Computational design of a minibinder against fluoroacetyl-CoA thioesterase

The target is fluoroacetyl-CoA thioesterase from Actinomycetes.

Target sequence: MHHRVTEADTAQALGSGEVPVLATPRLIAWLEAATVRAAAPYTGPGETTVGTAVRVRHLRATGVGGRVEVTARPPAGWSGRRLTFAVRAVDAAGRLVAEGEIERAVVDRRRFLEGDL

Starting binder sequence: SEAFARFLAALEDLAALKDPEWLEESLRRMREFKRSRLEEGRRDGEFSEEEAREFEEQIRRRDAAEDEILAAHR

The two are predicted to dock like this:
Amino acid sequence: MHHRVTEADTAQALGSGEVPVLATPRLIAWLEAATVRAAAPYTGPGETTVGTAVRVRHLRATGVGGRVEVTARPPAGWSGRRLTFAVRAVDAAGRLVAEGEIERAVVDRRRFLEGDL
Amino acid sequence: SEAFARFLAALEDLAALKDPEWLEESLRRMREFKRSRLEEGRRDGEFSEEEAREFEEQIRRRDAAEDEILAAHR
Repeated sequence: MHHRVTEADTAQALGSGEVPVLATPRLIAWLEAATVRAAAPYTGPGETTVGTAVRVRHLRATGVGGRVEVTARPPAGWSGRRLTFAVRAVDAAGRLVAEGEIERAVVDRRRFLEGDL
Repeated sequence: SEAFARFLAALEDLAALKDPEWLEESLRRMREFKRSRLEEGRRDGEFSEEEAREFEEQIRRRDAAEDEILAAHR
């Protein structure tokens, strides 16, 4: 999945920092979106996945107008309903921007929304 | 459907890695997980008869698509 950093994506804009570079929480949201896509083969009818943990290192700043490619690998295995995805982000030069893991849990969509939280 | 389209897109992303051993291993794990999920839901009384049948039909349809992807990338 490819993203271009806008002014609205910056730490300064989001209030997560004081500089006009890609905000860590926005980058995490992009990585999570990649895991939503990678989780699709693991869901049955009426099921979805929800994020449960994020373990990501943001290793390189990206300025406004910079491009970031995010990827999520399919899980190597699972624990009950918990899926763990290896995630990475690279810039247009192929330099490592971020890496880590994101966990998602498979849940019944209706039950989750109706308060079986 | 939208759910099936998202499933197919995820399979294409996996095949685009051009790693046949990883593709086969990932498909095996997906099948194991789906069947484990159905078995758990049946055991725990989560599914009506109709819901269990729908889950089984989805597994068959997705397994067929996975077999096609695997055959095309050998």

All structures and binding outcomes below are computed predictions, not measurements.

Step 1. Arg29→Val + Arg62→Phe. The binder's Arg29, in helix 2, rests on target Ala76 and hydrogen-bonds to its backbone. Its Arg62, in helix 3, bonds to the backbone of target Ala40 and Thr43. Predicted binding resembles that of the starting design, which remains the reference. Val29 lies against target Ala76 and Trp78, while Phe62 only grazes target Pro41. New nonpolar contact may offset the lost hydrogen bonds.

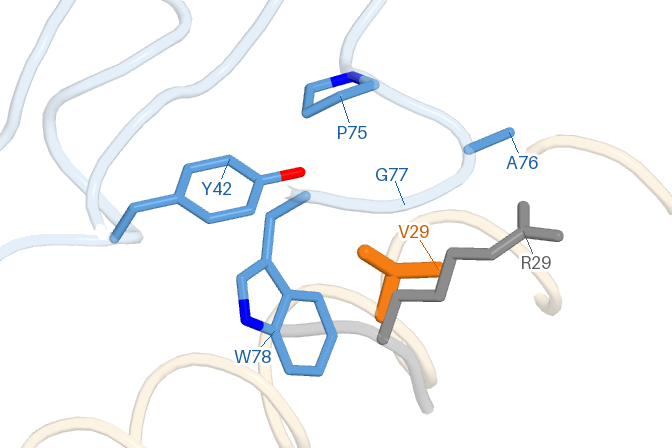
Arg29→Val near target Ala76 and Trp78, with the old side chain gray, the new one orange and target residues blue. Throughout, dashed lines are the polar contacts of just the one model drawn; the discussion ignores those that don't recur across predictions.

Step 2. Met30→Asp. Met30, in helix 2, packs against target Pro41 and Tyr42. The edit is predicted to hurt binding and is dropped. The variant has no reliable modelled placement on the target. Burying a charge against two largely nonpolar rings is probably costly.

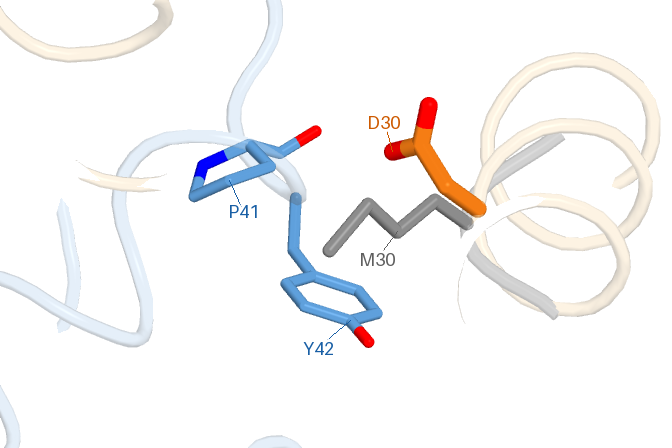
Met30→Asp, laid onto the earlier design's pose, beside target Pro41 and Tyr42.

Step 3. Arg29→Tyr + Phe33→Trp. Arg29 contacts target Ala76, and Phe33, a helical turn away, sits among target Tyr42, Trp78, Leu83 and Val106. The pair makes for a worse predicted binder and is dropped. No dependable pose emerges. Tryptophan may be too large for this hydrophobic pocket, but its effect cannot be separated from that of Tyr29.

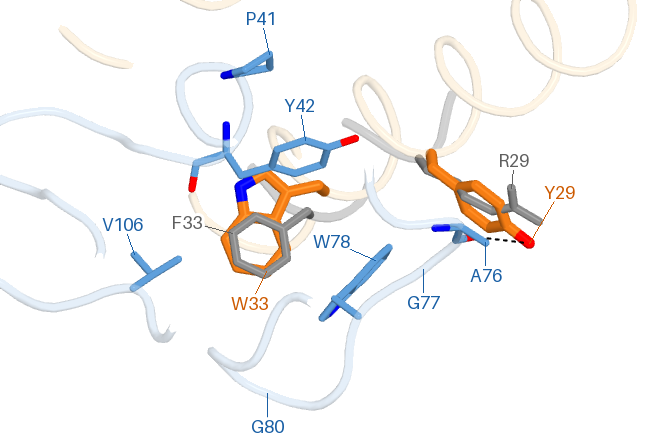
Arg29→Tyr + Phe33→Trp near target Tyr42, Ala76, Trp78 and Val106.

Step 4. Glu46→Thr + Phe55→Ile. Glu46, in a binder loop, forms salt bridges with target Arg81 and Arg111. Phe55, in helix 3, covers target Gly44 and Pro45. The variant is expected to bind less strongly than the reference and is set aside. Its placement is uncertain. Losing either the negative charge or the flat ring could be responsible.

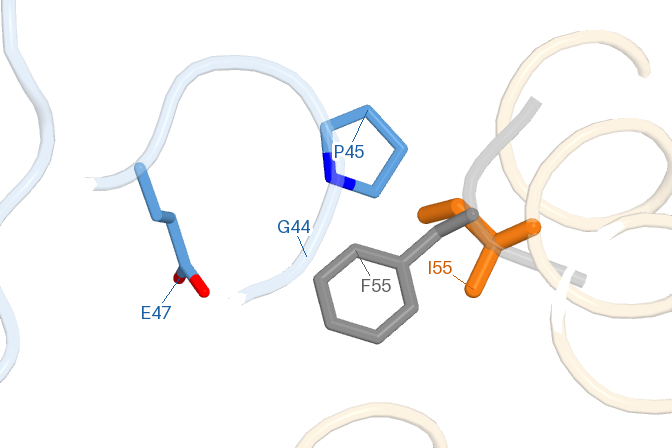
Phe55→Ile beside target Gly44, Pro45 and Glu47.

Step 5. Asp13→Glu + Phe55→Trp. Asp13, in helix 1, lies against target Arg37 and pairs with its charge, while Phe55 covers target Gly44 and Pro45. The change seems to help predicted binding, and this variant becomes the reference. Glu13 keeps the salt bridge, and Trp55 extends the packing to target Glu47. A broader ring plausibly covers this stretch better, though either edit could supply the gain.

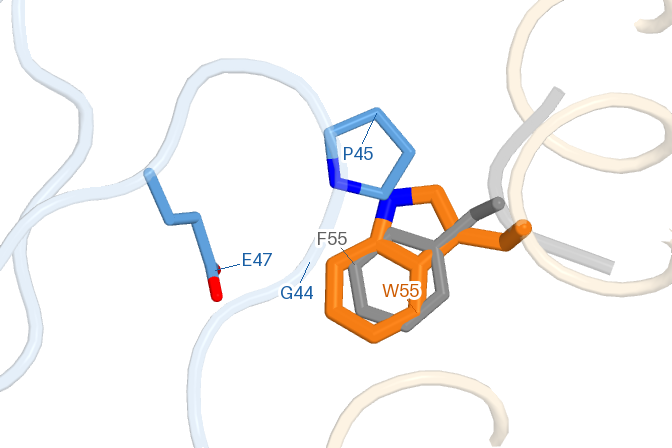
Phe55→Trp beside target Gly44, Pro45 and Glu47.

Step 6. Gln58→Asn + Arg62→Gln. In helix 3, Gln58 rests on target Gly44 and Pro45, and Arg62 bonds to the backbone of target Thr43. Modelled association is on par with the reference, so neither edit is kept. The shorter Asn58 reaches only target Pro45, and Gln62 brushes target Pro41 and Thr43. Elsewhere, binder Asp19 pairs with target Arg73 and binder Trp22 meets target Ala76, perhaps compensating.

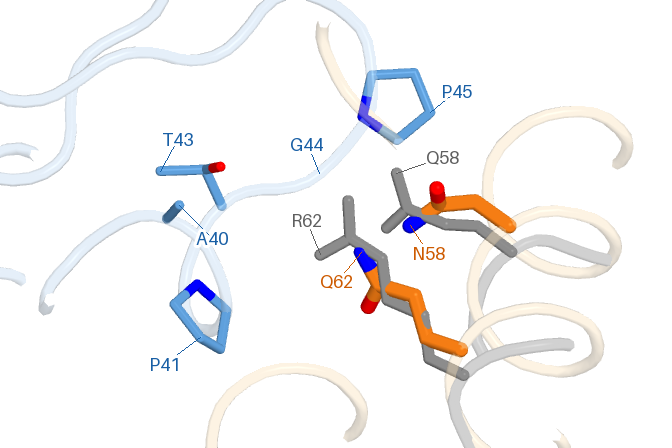
Gln58→Asn + Arg62→Gln near target Pro41, Thr43, Gly44 and Pro45.

Step 7. Arg62→Gln. This edit alone replaces the arginine that bonds to target Thr43. Computed binding resembles that of the reference, which stands. Gln62 makes only slight contact with target Pro41, but binder Gln58 picks up a hydrogen bond to the backbone of target Thr43. A neighbor can apparently take over that role.

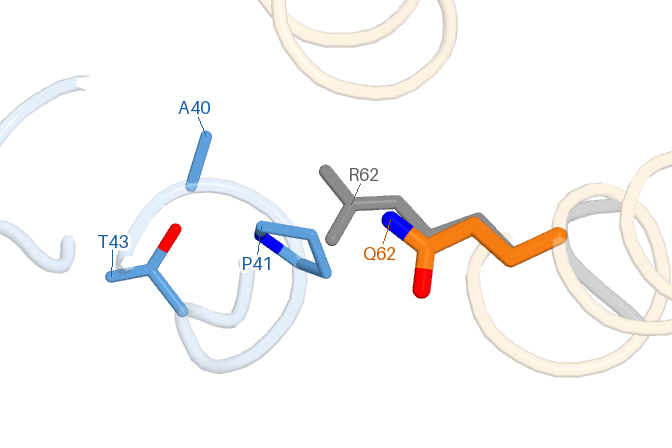
Arg62→Gln near target Ala40, Pro41 and Thr43.

Step 8. Trp22→Ile + Glu40→Gln. Both lie in helix 2, where Trp22 leans on target Arg73 and Pro74 and Glu40 has no stable target contact. The edits leave predicted binding about the same and are not kept. Ile22 just grazes target Arg73, and Gln40 still has no partner. The tryptophan's packing may therefore contribute little.

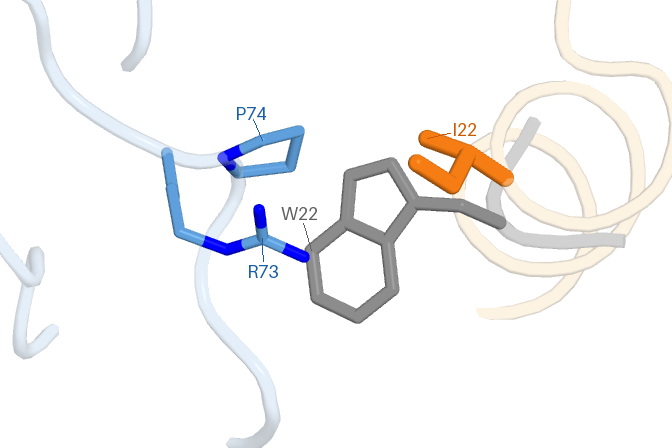
Trp22→Ile beside target Arg73 and Pro74.

Step 9. Ala3→Glu + Met30→Ile. Ala3, in helix 1, makes no lasting target contact, while Met30 lies on target Pro41 and Tyr42. Together the edits make for a better predicted binder, the new reference. Glu3 stays clear of the target, and Ile30 retains both contacts. Binder Lys34 now packs against target Tyr42 and Thr43, and Arg62 bonds to the backbone of target Pro41. The less flexible isoleucine may seat helix 2 more snugly, although Glu3 could also contribute.

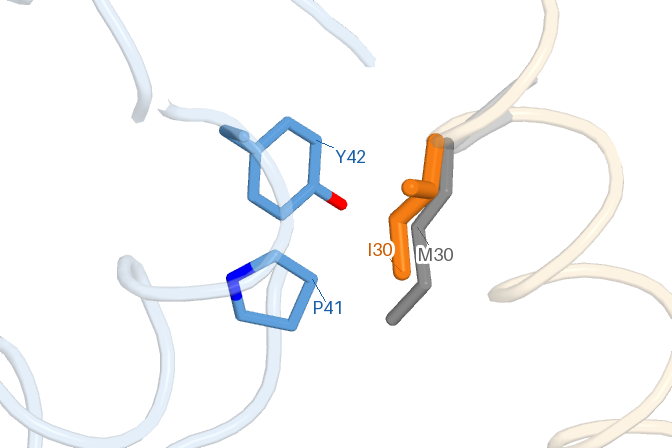
Met30→Ile beside target Pro41 and Tyr42.

Step 10. Phe7→Tyr + Arg62→Ala. Phe7, in helix 1, rests on target Pro41, and Arg62 bonds to the backbone of target Ala40, Pro41 and Thr43. The variant is predicted to bind far less strongly than the reference and is dropped. Tyr7 keeps its contact, but Ala62 has none and Lys34 loses its packing. New contacts from binder Glu3 and Glu40 do not make up the difference. Arg62 was replaceable earlier, so it may matter more in this reference, alanine may be too small, or the tyrosine hydroxyl may be at fault.

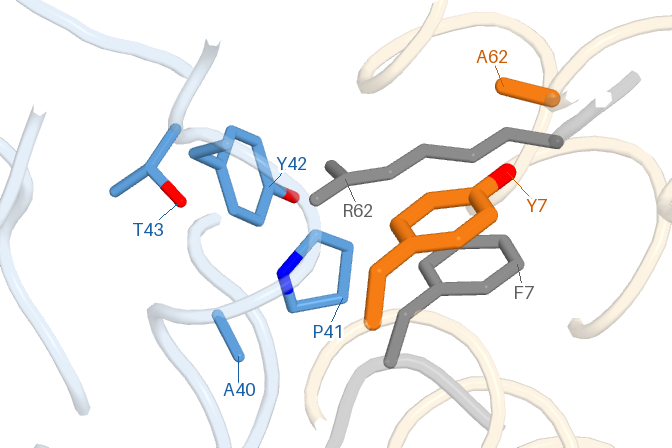
Phe7→Tyr + Arg62→Ala near target Ala40, Pro41, Tyr42 and Thr43.

Step 11. Leu17→Met + Phe33→Asp. Leu17, in helix 1, touches target Arg73, and Phe33 fills the pocket of target Tyr42, Trp78, Leu83 and Val106. The change seems to hurt predicted binding and is not kept. Met17 preserves its contact, whereas Asp33 reaches only target Trp78, and neighboring helix 2 contacts rearrange. Swapping the pocket's ring for a small charged group is the likelier cause.

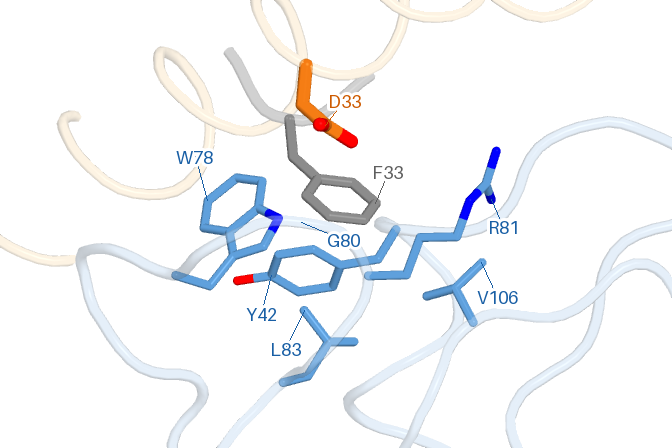
Phe33→Asp among target Tyr42, Trp78, Leu83 and Val106.

Step 12. Glu13→Tyr + Arg29→Tyr. Glu13 pairs with target Arg37, and Arg29 packs against and hydrogen-bonds to target Ala76. Modelled association is strongly disfavored relative to the reference, so both edits are dropped. Tyr13 loses the salt bridge and only skims target Thr71 and Ala72. Tyr29 keeps the packing without the hydrogen bond. Since step 1 tolerates losing that bond, the missing salt bridge is a suspect, as is the bulk of Tyr29.

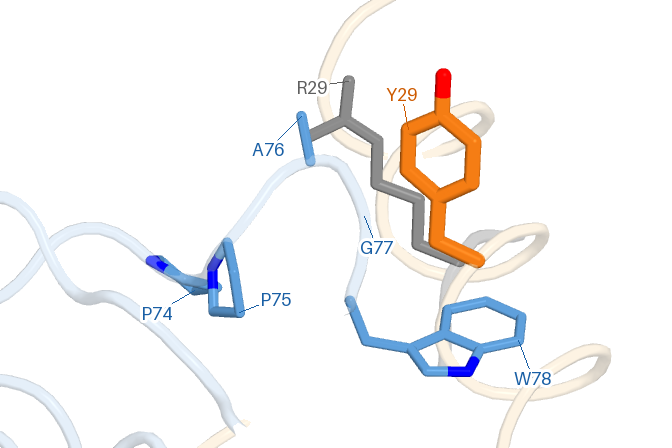
Arg29→Tyr near target Pro74, Ala76 and Trp78.

Step 13. Ile30→Thr + Glu32→Asp. In helix 2, Ile30 contacts target Pro41 and Tyr42, and Glu32 lies along target Trp78. Predicted binding trails that of the reference, which stays. Both new residues keep those partners, but Lys34 loses its packing. The smaller, more polar side chains probably offer less nonpolar surface, and both are poorer helix formers.

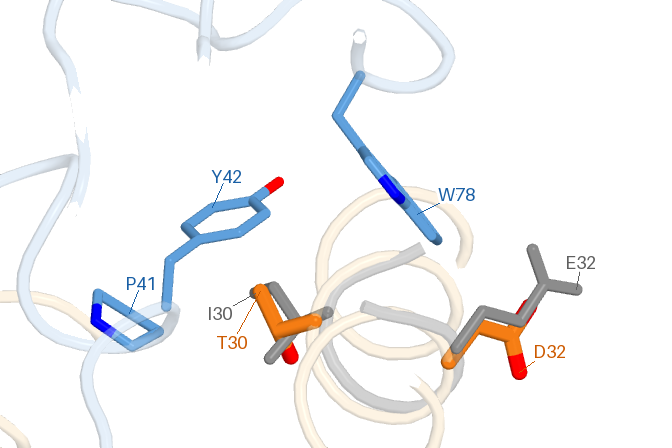
Ile30→Thr + Glu32→Asp near target Pro41, Tyr42 and Trp78.

Step 14. Glu32→Ser + Glu54→Tyr. Glu32 lies along target Trp78, and Glu54, in helix 3, grazes target Pro45. The pair is expected to hurt binding and is dropped. Ser32 still touches the tryptophan and Tyr54 settles on the proline. Binder Glu3 and Glu40 gain contacts, but Lys34 loses its packing and Gln58 leaves target Gly44. A shift in the binder's seating may outweigh the gains.

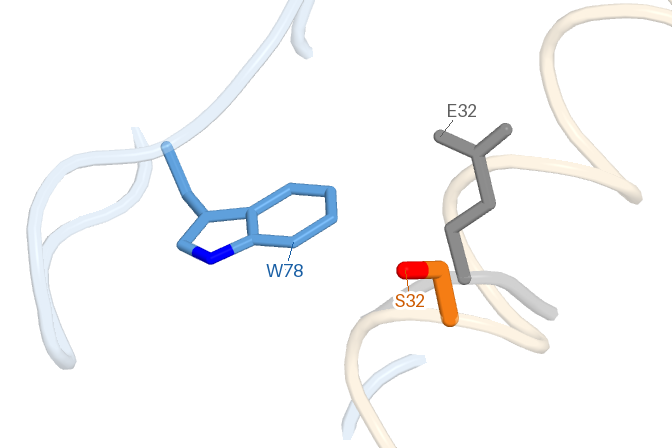
Glu32→Ser beside target Trp78.

Step 15. Phe7→Ile. The ring of Phe7 rests on target Pro41. This edit makes for a worse predicted binder and is not kept. Ile7 only brushes target Ala40, Pro41 and Thr43, while binder Leu11 takes up contact with the proline. Lys34 again loses its packing, and Gln58 leaves target Gly44. In this reference, the ring apparently helps position the binder.

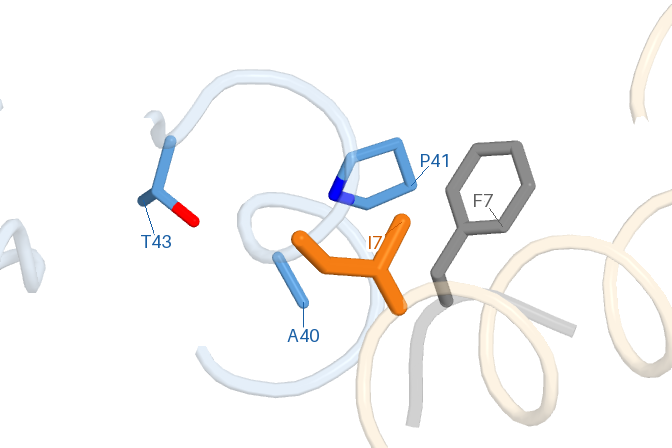
Phe7→Ile near target Ala40, Pro41 and Thr43.

Step 16. Ser26→Gln. Ser26, in helix 2, makes only glancing contact with target Tyr42. The variant is predicted to bind more strongly and becomes the reference. Gln26 packs against target Pro74, while binder Trp22 loses contact with target Arg73. The longer side chain likely fills space that serine leaves open, and glutamine also suits a helix better.

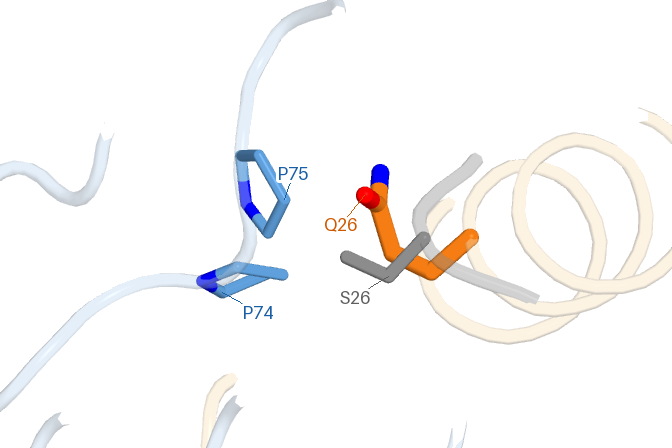
Ser26→Gln beside target Pro74 and Pro75.

Step 17. Phe7→Ile + Gln58→Asn. Phe7 rests on target Pro41, and Gln58 on target Gly44 and Pro45. The change seems to do little to predicted binding, so the reference stands. Ile7 packs against target Ala40, Leu11 covers target Pro41, and Asn58 keeps only target Pro45. Lys34 loses its packing, and Arg62 its bond to target Ala40. The contacts do not explain why Ile7 is tolerated here but not in step 15.

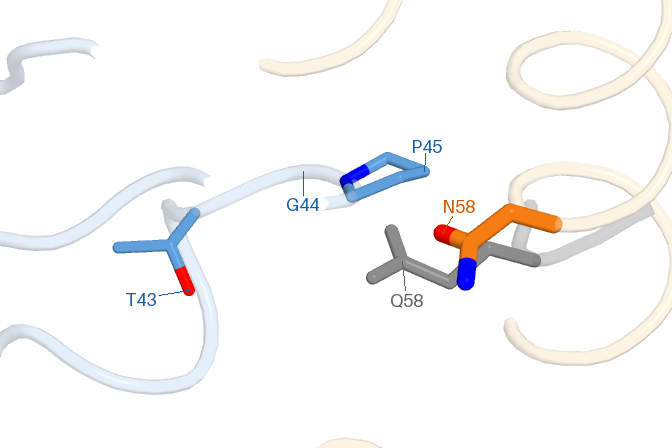
Gln58→Asn near target Thr43, Gly44 and Pro45.

Step 18. Lys34→Gln. Lys34, in helix 2, lies against target Tyr42 and Thr43. Computed association is strongly disfavored relative to the reference, and the edit is dropped. Gln34 makes only faint contact with target Pro41 and Thr43. Glu13 loses its salt bridge to target Arg37, and Arg62 its bond to target Ala40. Lysine's long aliphatic chain, or its charge, may steady the wider interface.

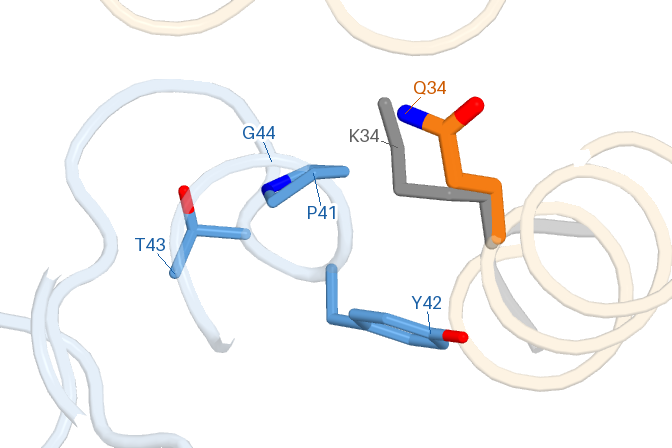
Lys34→Gln near target Pro41, Tyr42 and Thr43.

The best design is the reference from step 16, carrying Ala3→Glu + Asp13→Glu + Ser26→Gln + Met30→Ile + Phe55→Trp. It is predicted to bind far better than the starting design, with a confidently modelled interface.

Final binder sequence: SEEFARFLAALEELAALKDPEWLEEQLRRIREFKRSRLEEGRRDGEFSEEEAREWEEQIRRRDAAEDEILAAHR

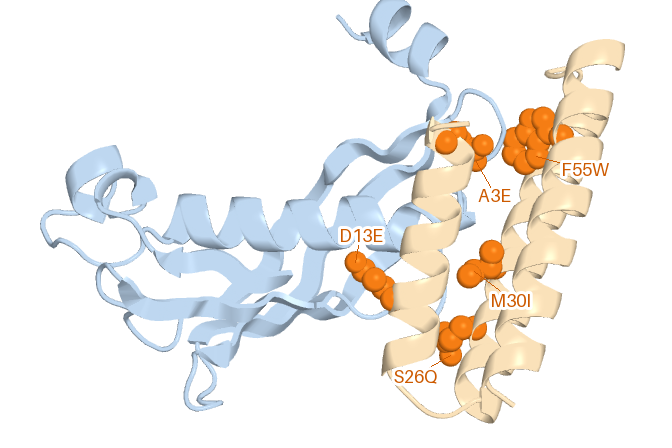
The final complex, with the target pale blue, the binder pale orange and side chains that differ from the start as orange spheres.

The predictions favor a binder whose helix 2 presents nonpolar surface to this target: Ile30 on target Pro41 and Tyr42, and Phe33 among target Tyr42, Trp78, Leu83 and Val106. Single edits support lysine over glutamine at binder position 34 and glutamine over serine at 26, facing target Pro74. Aromatic rings are favored at 55, over target Gly44 and Pro45, and less consistently at 7, on target Pro41. Acidic side chains at 13 and 46 complement target Arg37, Arg81 and Arg111, though the evidence comes from paired edits. Positions 22, 58 and 62 accept some substitutions.

The predictions argue most directly against aspartate at binder position 30 and glutamine at 34. With less certainty, because other edits accompany them, they also disfavor replacing Phe33, shortening Glu32, removing the charge at 13 or 46, and placing tyrosine at 29, threonine at 30 or alanine at 62.